The target was a DUF6881 domain-containing protein from Pseudomonadota, and the binder was a nanobody. Residues are numbered sequentially along each chain.

Target sequence: MNFIRVNWKHDLPSEPTTIYSEVDDSGWELRKVEVFANGAMGYASKLKSAGGTGLSKEPLPSLNEIAIDPQFDPVVISPDDFERIWKTAAS

Starting nanobody sequence: QVQLVETGGGLVQPGGSLRLSCAASGFTFSKEVFGWARQVPGKGLEWVSYIGTNGRTLYQDSVKGRFTISRDNAKSTVYLQMNSLKPEDTAVYYCATGKFNPRTGEYEYSWGQGTQVTVSS

Backbone model:
Amino acid sequence: MNFIRVNWKHDLPSEPTTIYSEVDDSGWELRKVEVFANGAMGYASKLKSAGGTGLSKEPLPSLNEIAIDPQFDPVVISPDDFERIWKTAAS
Amino acid sequence: QVQLVETGGGLVQPGGSLRLSCAASGFTFSKEVFGWARQVPGKGLEWVSYIGTNGRTLYQDSVKGRFTISRDNAKSTVYLQMNSLKPEDTAVYYCATGKFNPRTGEYEYSWGQGTQVTVSS
Repeated sequence: MNFIRVNWKHDLPSEPTTIYSEVDDSGWELRKVEVFANGAMGYASKLKSAGGTGLSKEPLPSLNEIAIDPQFDPVVISPDDFERIWKTAAS
Repeated sequence: QVQLVETGGGLVQPGGSLRLSCAASGFTFSKEVFGWARQVPGKGLEWVSYIGTNGRTLYQDSVKGRFTISRDNAKSTVYLQMNSLKPEDTAVYYCATGKFNPRTGEYEYSWGQGTQVTVSS
């Protein structure tokens, strides 16, 4: 089980600037939070979703594969960090 | 329309070298991430190498130290220099460009037609 944050460098108001993912050992996304520049959030899990956010329908690429494009800055985060943002988005 | 055309494949002896080229047109080359993938006979498609817009590279472990990806923005061309070739490198090699979409977890790819590389005595 891995938890990741991807910062996304862009000027598009309709796209999230930060994406948080809970990812299983096979790369499948289990939970997701999207944060937009205006502070709006979307979330998704197997059971519920909001804000237009959906779980990936494919295993996520590795962090190195994501980082090959410098507009993306993926990092591993702690489970506690993910739970904090999850509770904020899904409450 | 995006076009990617691979050249430089052929038959080479083990230990030999080949340089693949991928000529790109129909988009702004300098703003795109490129990669090489290969389809090994009897196996699925596998990624070989990526090169980013800032020149950062990534290689599959089995080719590190033997293969070098590069790009020439002035010629809109991506290269794969393959040295110390082994029979297991025999495959159809494809050039690709794609965009990672972090919302869907997907790469959206455009592919070339492929060029055959055969490593055999």

All structures, and all changes in binding, were computed by a structure prediction model; nothing was measured at the bench.

### F100M

The first variant carried one mutation in CDR3, F100M. In the starting design, the F100 ring packed against P61, I66 and F72 of the target, a nonpolar patch. Predicted affinity decreased sharply, and the starting design remained the running best. The model did not place M100 with confidence, so no new contacts could be read. Methionine is also nonpolar, which suggests that the flat aromatic ring mattered here, not greasiness alone.

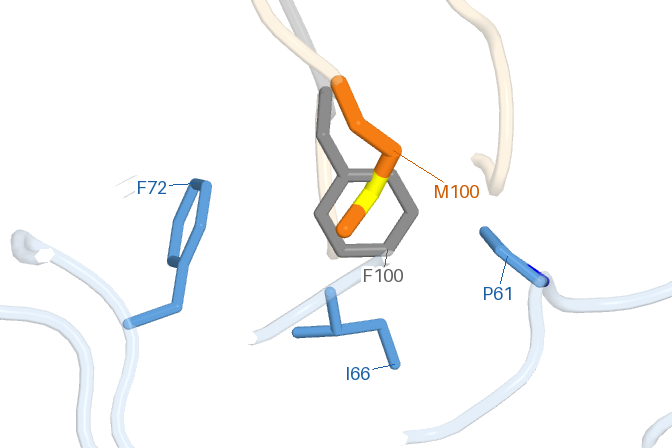
Close-up of F100M with target residues P61, I66 and F72; the old side chain is gray, the new one orange and the target blue. In every panel, a dashed line is a polar contact in that particular model; only those that persist from model to model count as bonds in the text.

### N54D

The next variant changed N54 in CDR2 to aspartate. N54 sat at the rim of the interface, only grazing I68 and P70 of the target. Predicted affinity was essentially unchanged, so the mutation was not carried forward. D54 still brushed P70 but no longer reached I68. With so little contact on either side of the change, the added negative charge probably had little to act on.

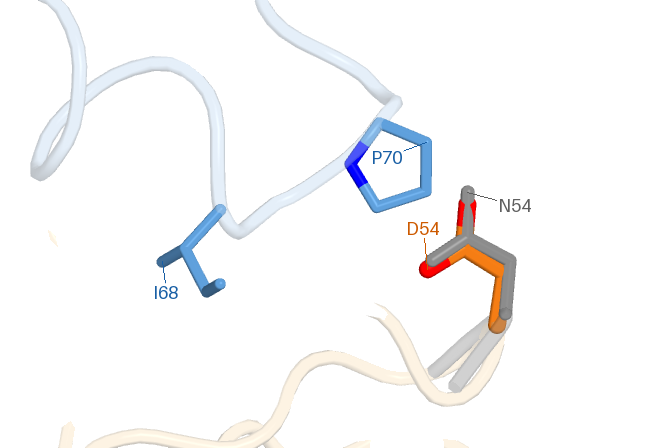
Close-up of N54D with target residues I68 and P70.

### R56K, G105N and E108L

Three mutations were made together. In CDR2, R56 packed on I68 of the target, and its side chain hydrogen-bonded to the backbone of A67. In CDR3, G105 lay lightly against S56, P59, L60 and P61, while E108 had no steady contact with the target. Predicted affinity increased, and the triple variant became the running best.

K56 kept the packing on I68 but lost the hydrogen bond to A67, and L108 still touched nothing steadily. N105 gained the most: its side chain hydrogen-bonded to E29 and to the backbone of E58, and packed on S56, E58, P59, L60 and P61. A polar side chain where glycine had none may account for the increase, although the three mutations were not separated.

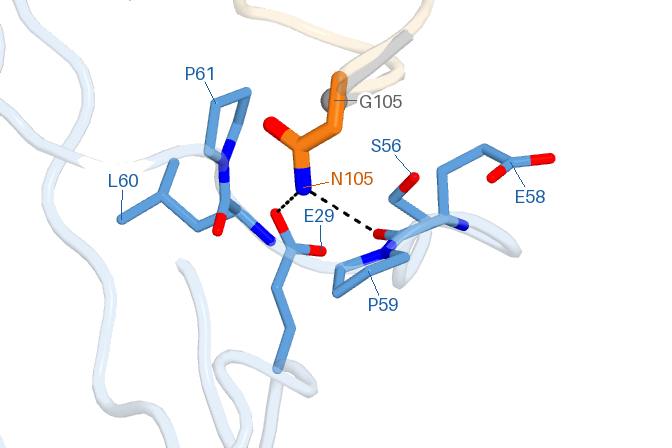
Close-up of G105N with target residues E29, S56, E58, P59, L60 and P61.

### L58R and P102I

This variant paired a CDR2 mutation, L58R, with a CDR3 mutation, P102I. L58 packed on N64, E65 and I68 of the target, and P102 on W8, I19 and F72. A sharp decrease in predicted affinity followed, and the running best stood. Neither new side chain was placed confidently. Arginine's charge may have suited the nonpolar part of L58's surroundings poorly, but the pair cannot be separated.

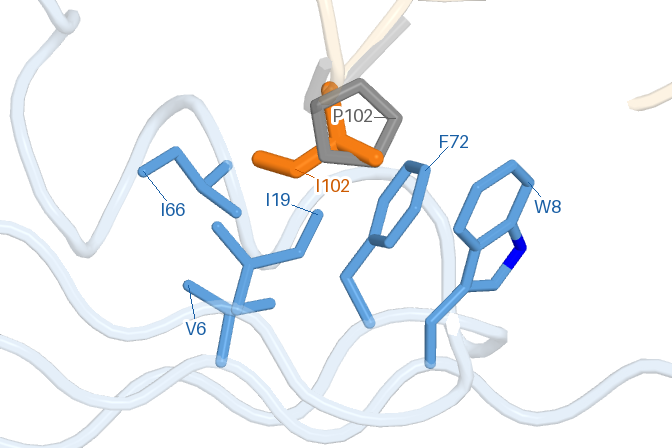
Close-up of P102I with target residues V6, W8, I19, I66 and F72.

### R103V and T104F

Two neighbours in CDR3 were then changed together. R103 formed salt bridges with E15 and E34 of the target, packed on W8 and P16, and hydrogen-bonded to K32 through its own backbone. T104 contributed a backbone hydrogen bond to S56. Predicted affinity again decreased sharply, and the variant was discarded. The model gave no trustworthy position for V103 or F104. Valine cannot form a salt bridge, so lost charge pairing is a plausible cause, though T104F may have contributed.

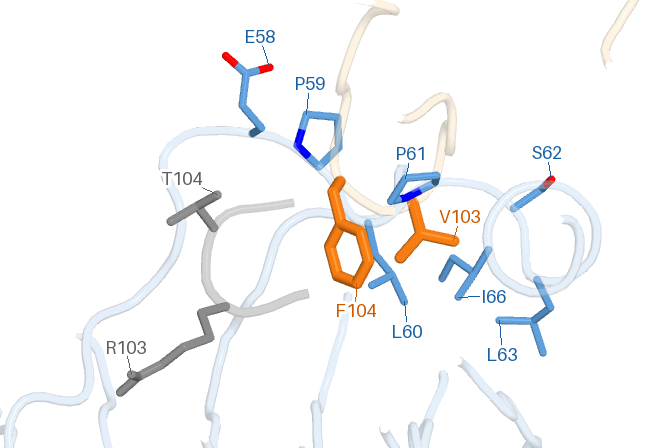
Close-up of R103V and T104F, with the variant laid onto the earlier design's pose, and target residues E58, P59, L60, P61, S62, L63 and I66.

### N105L

N105, introduced with the running best, was next replaced by leucine. Its side chain had hydrogen-bonded to E29 and to the backbone of E58, while packing on S56, E58, P59, L60 and P61 of the target. The model predicted a large decrease in affinity, and N105 was retained. L105 could not be placed reliably. Leucine is of similar size but cannot hydrogen-bond through its side chain, so the loss of polar contacts is the likeliest reason.

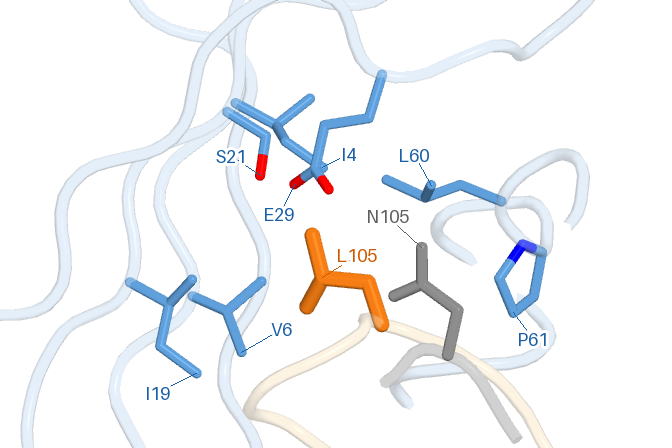
Close-up of N105L with target residues I4, V6, I19, S21, E29, L60 and P61.

### N54D in the updated background

N54D was repeated, now on the running best with K56, N105 and L108. N54 still made only light contact with I68 and P70 of the target. Predicted affinity stayed about the same, and the running best was kept. D54 grazed the same two residues, consistent with a peripheral position where this change of charge mattered little.

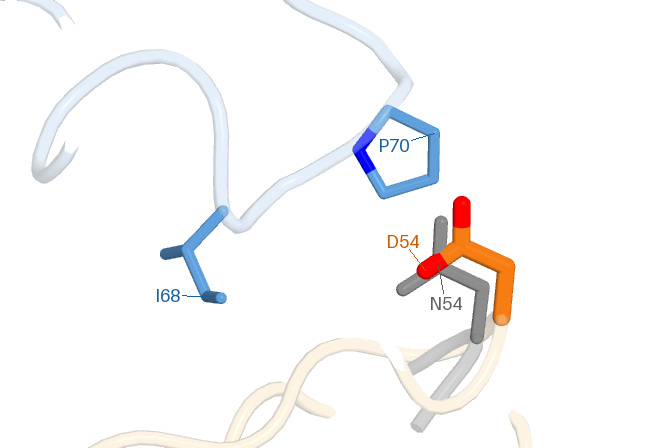
Close-up of N54D in the updated background with target residues I68 and P70.

### Y50W, F100G and R103G

This variant combined Y50W in CDR2 with two glycine substitutions in CDR3. In the running best, Y50 packed on I68 of the target, F100 on P61, I66 and F72, and R103 on W8 and P16, with salt bridges to E15 and E34 and a backbone hydrogen bond to K32. Predicted affinity fell sharply, leaving the running best in place. None of the three new residues had a confident position. The glycines removed both an aromatic ring and a charged side chain, a likely cause, but the effect of Y50W remained hidden.

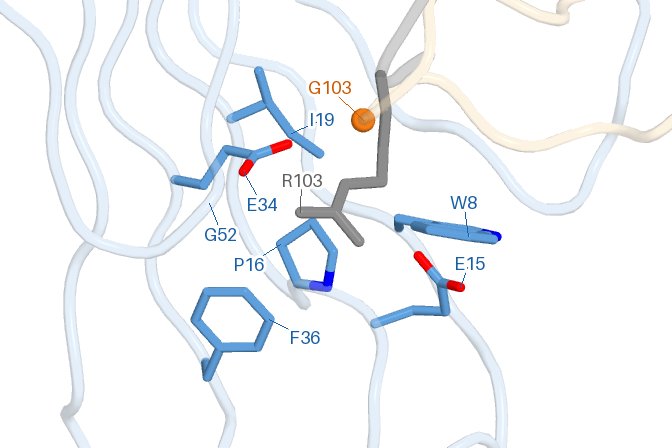
Close-up of R103G with target residues W8, E15, P16, I19, E34, F36 and G52.

### N105Y

Position 105 was tested again, with tyrosine in place of asparagine. As before, N105 hydrogen-bonded to E29 and the backbone of E58, and packed along S56, E58, P59, L60 and P61 of the target. There was no appreciable change in predicted affinity, and N105 stayed. Y105 kept the hydrogen bond to E29, lost the one to the E58 backbone and gained one to S21. It held the earlier packing and extended it to V23 and E29. Tyrosine offers both a polar group and a large surface, which may explain why it was tolerated.

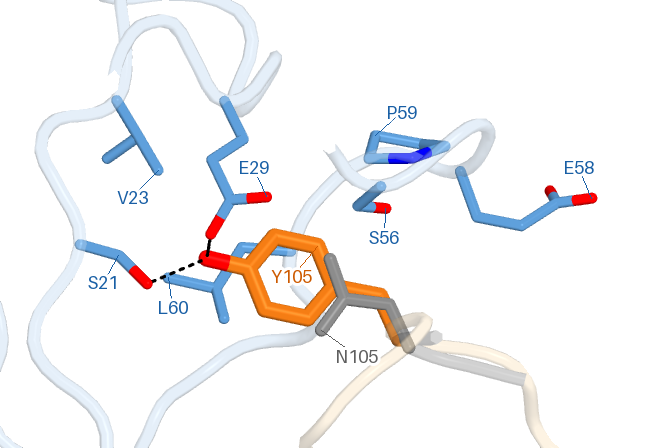
Close-up of N105Y with target residues S21, V23, E29, S56, E58, P59 and L60.

### R103I

R103I tested the CDR3 arginine on its own. R103 joined salt bridges to E15 and E34 with packing on W8 and P16 of the target, and its backbone hydrogen-bonded to K32. Predicted affinity dropped by a large margin, and the mutation was rejected. I103 was not confidently placed. Isoleucine could offer packing but no positive charge, so the two target glutamates probably lost their partner.

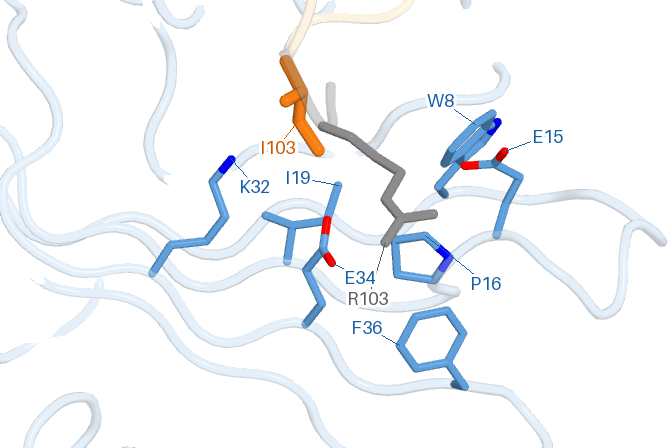
Close-up of R103I with target residues W8, E15, P16, I19, K32, E34 and F36.

### I51Y and Y107H

I51 in CDR2 only skimmed I68 of the target. Y107 in CDR3 packed on P61, and its side chain hydrogen-bonded to the backbone of E65. With both mutated, predicted affinity decreased, and the running best was unchanged. Y51 touched I68 as lightly as I51 had, and H107 kept P61 but not the hydrogen bond. Nearby, K56 lost its packing on I68, and L58 lost N64 and E65. Histidine's smaller, more polar ring may have suited position 107 less well, though I51Y could also have contributed.

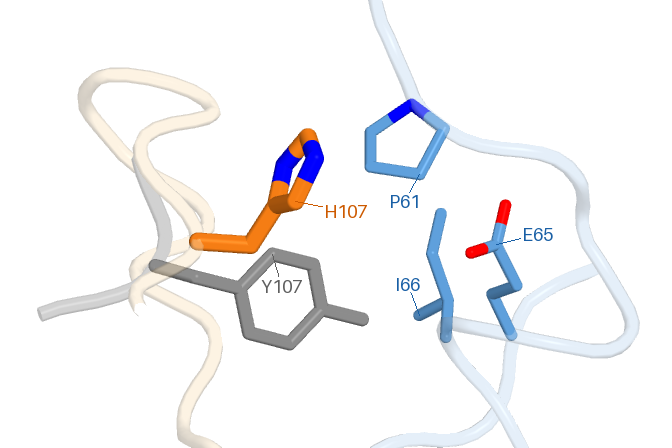
Close-up of Y107H with target residues P61, E65 and I66.

### N54Y, K56R and L58T

Three CDR2 residues were changed at once. N54 brushed I68 and P70 of the target, K56 packed on I68, and L58 packed on N64, E65 and I68. A large decrease in predicted affinity resulted, and none of the mutations was kept. No new side chain was positioned with confidence. Threonine is smaller and more polar than leucine, so weaker packing at position 58 is one possible reason among three untested ones.

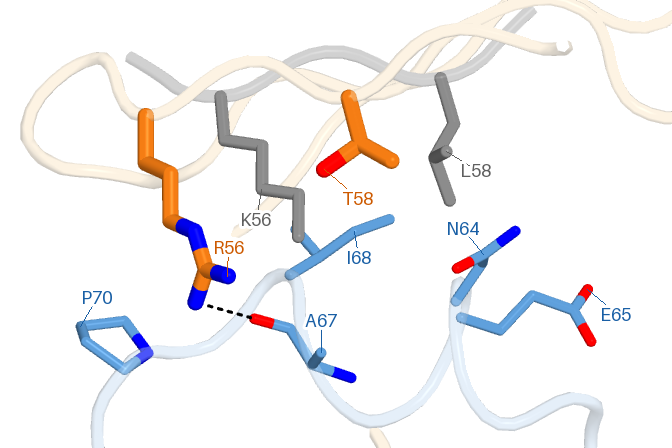
Close-up of K56R and L58T with target residues N64, E65, A67, I68 and P70.

### Y50D, N105R and Y107W

Here Y50, which packed on I68 of the target, became aspartate. N105, with its hydrogen bonds to E29 and the E58 backbone and its packing from S56 to P61, became arginine. Y107, which packed on P61 and hydrogen-bonded to the E65 backbone, became tryptophan. Predicted affinity was far lower, and the running best held. With no confident placement for any of the three, the cause could not be isolated; D50 would have brought a negative charge near E65, which may have been unfavourable.

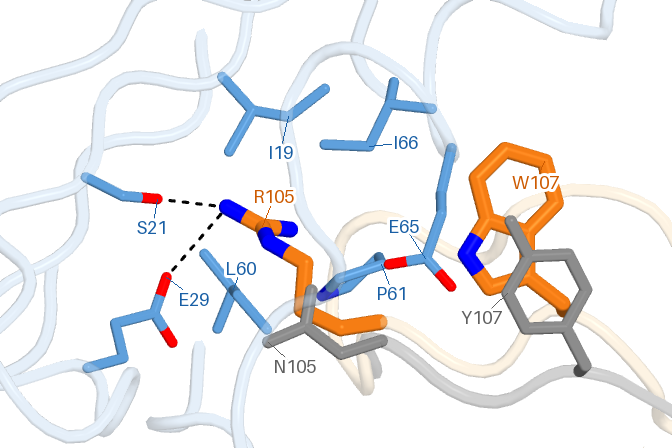
Close-up of N105R and Y107W with target residues I19, S21, E29, L60, P61, E65 and I66.

### Y107F

Y107F removed only the hydroxyl of Y107, which had packed on P61 and hydrogen-bonded to the backbone of E65. Predicted affinity increased greatly, and the variant became the running best. F107 packed on E65 and I68 instead of P61. Y50 now hydrogen-bonded to E65, and N54 packed on P70, while R103 lost its packing on W8 and E106 moved away from the like-charged E58. A fully nonpolar ring may suit this site better, but the contacts do not fully explain so large a gain.

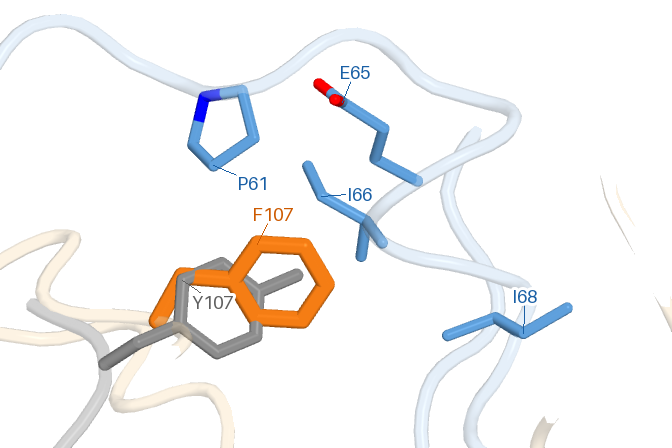
Close-up of Y107F with target residues P61, E65, I66 and I68.

### I51L and N105K

I51 still only skimmed I68 of the target, whereas N105 kept its hydrogen bonds to E29 and the E58 backbone and its packing from S56 to P61. Mutating both decreased predicted affinity sharply, and the running best remained. The binder shifted on the target: L51 made no steady contact, K105 merely grazed K32, and L58 lost E65. Lysine beside K32 places two positive charges together, a probable penalty, although I51L was also present.

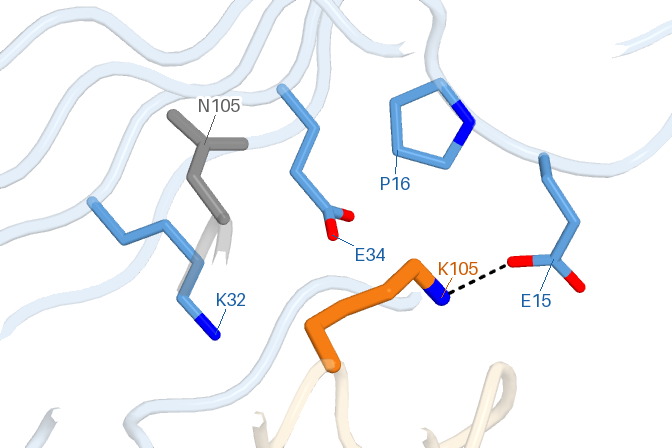
Close-up of N105K, with the old binder laid onto the new pose, and target residues E15, P16, K32 and E34.

### G52V

The binder's G52, in CDR2, touched I68 of the target only lightly. Replacing it with valine greatly reduced predicted affinity, and glycine was retained. V52 had no reliable position. The likeliest reason is bulk: valine adds a branched side chain where there had been none.

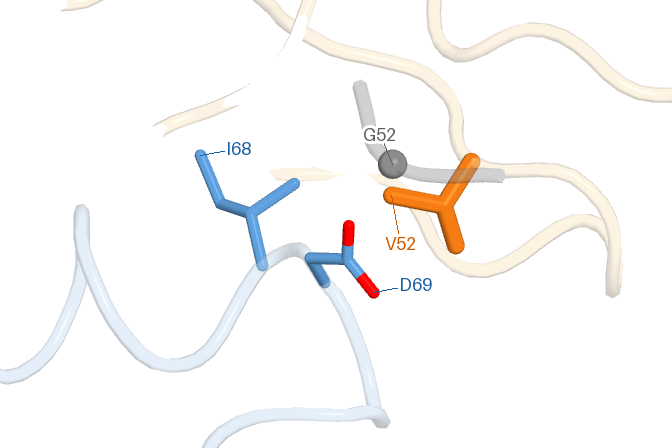
Close-up of G52V with target residues I68 and D69.

### N54L and N105K

N105K returned, this time with N54L. N54 now packed on P70 of the target, and N105 held its hydrogen bonds to E29 and the E58 backbone along with its packing from S56 to P61. The predicted affinity of this variant was far below that of the running best, which was kept. Neither L54 nor K105 was placed confidently. The loss of N105's contacts is a plausible cause, but N54L was not tested alone.

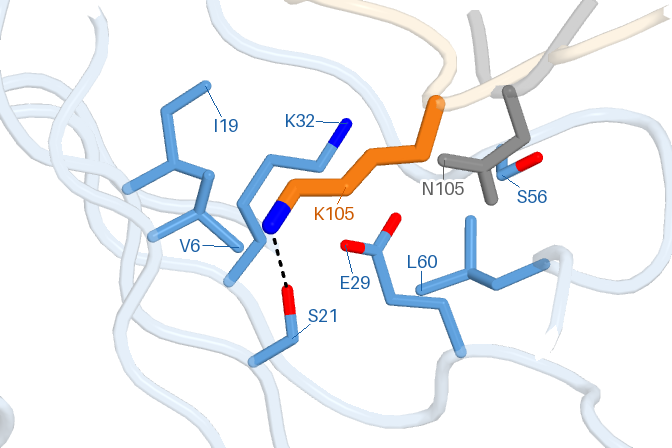
Close-up of N105K with target residues V6, I19, S21, E29, K32, S56 and L60.

### Y50W and G98V

Y50 hydrogen-bonded to E65 of the target and packed against it; G98, in CDR3, had no steady contact. Mutating both increased predicted affinity, and the variant became the running best. W50 gave up the hydrogen bond but packed on both E65 and I68, while V98 still touched nothing steadily. F107 moved back from E65 and I68 to P61, R103 regained W8, and E106 again lay near E58. Tryptophan's larger aromatic surface may have helped, though G98V was not separated from it.

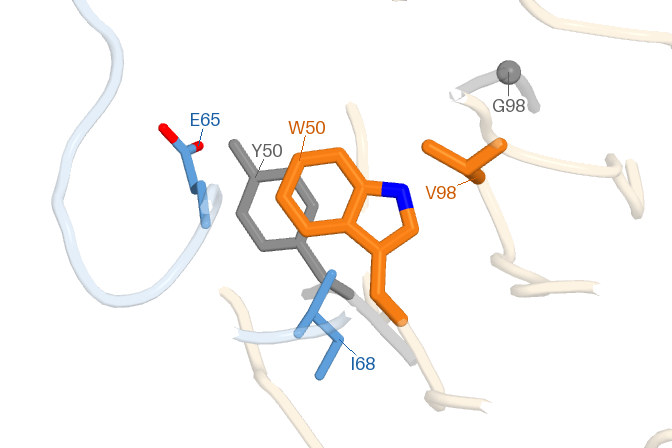
Close-up of Y50W and G98V with target residues E65 and I68.

### The final design

This last variant was the overall best, with a predicted affinity far above that of the starting design. It carried Y50W, R56K, G98V, G105N, Y107F and E108L.

Final nanobody sequence: QVQLVETGGGLVQPGGSLRLSCAASGFTFSKEVFGWARQVPGKGLEWVSWIGTNGKTLYQDSVKGRFTISRDNAKSTVYLQMNSLKPEDTAVYYCATVKFNPRTNEFLYSWGQGTQVTVSS

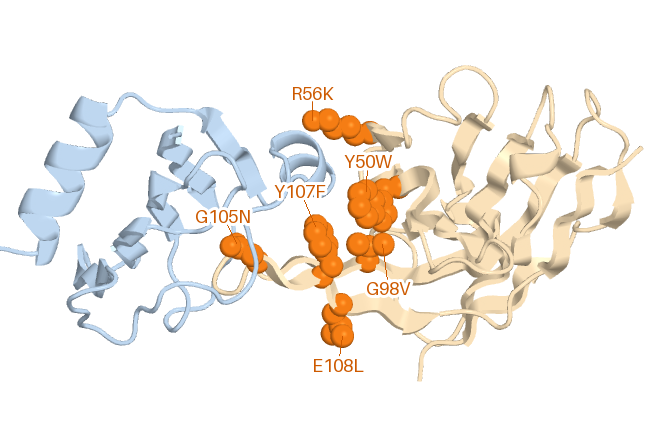
The whole final complex, with the target in pale blue, the binder in pale orange and the side chains that differ from the start as orange spheres.

### What this target wants from a binder

The predictions favor a CDR3 that matches several distinct surfaces. Position 100 wants an aromatic ring against P61, I66 and F72; methionine alone was costly. Position 103 wants arginine, whose charge answers E15 and E34; isoleucine alone failed, and valine and glycine failed in combinations. Position 105 favors an uncharged side chain able to hydrogen-bond: asparagine and tyrosine scored alike, leucine was much worse, and lysine and arginine appeared only in combinations that lost affinity. Position 107 favors phenylalanine over tyrosine.

In CDR2, position 52 should remain glycine, and position 54 tolerates aspartate. A broad aromatic residue at position 50, facing E65 and I68, looks favorable, but tryptophan gained only alongside G98V. Leucine at 58 and proline at 102 are best kept, with less certainty, since their replacements were tested only in groups. Above all, the predictions advise against removing the positive charge at 103, the ring at 100 or the hydrogen-bonding capacity at 105.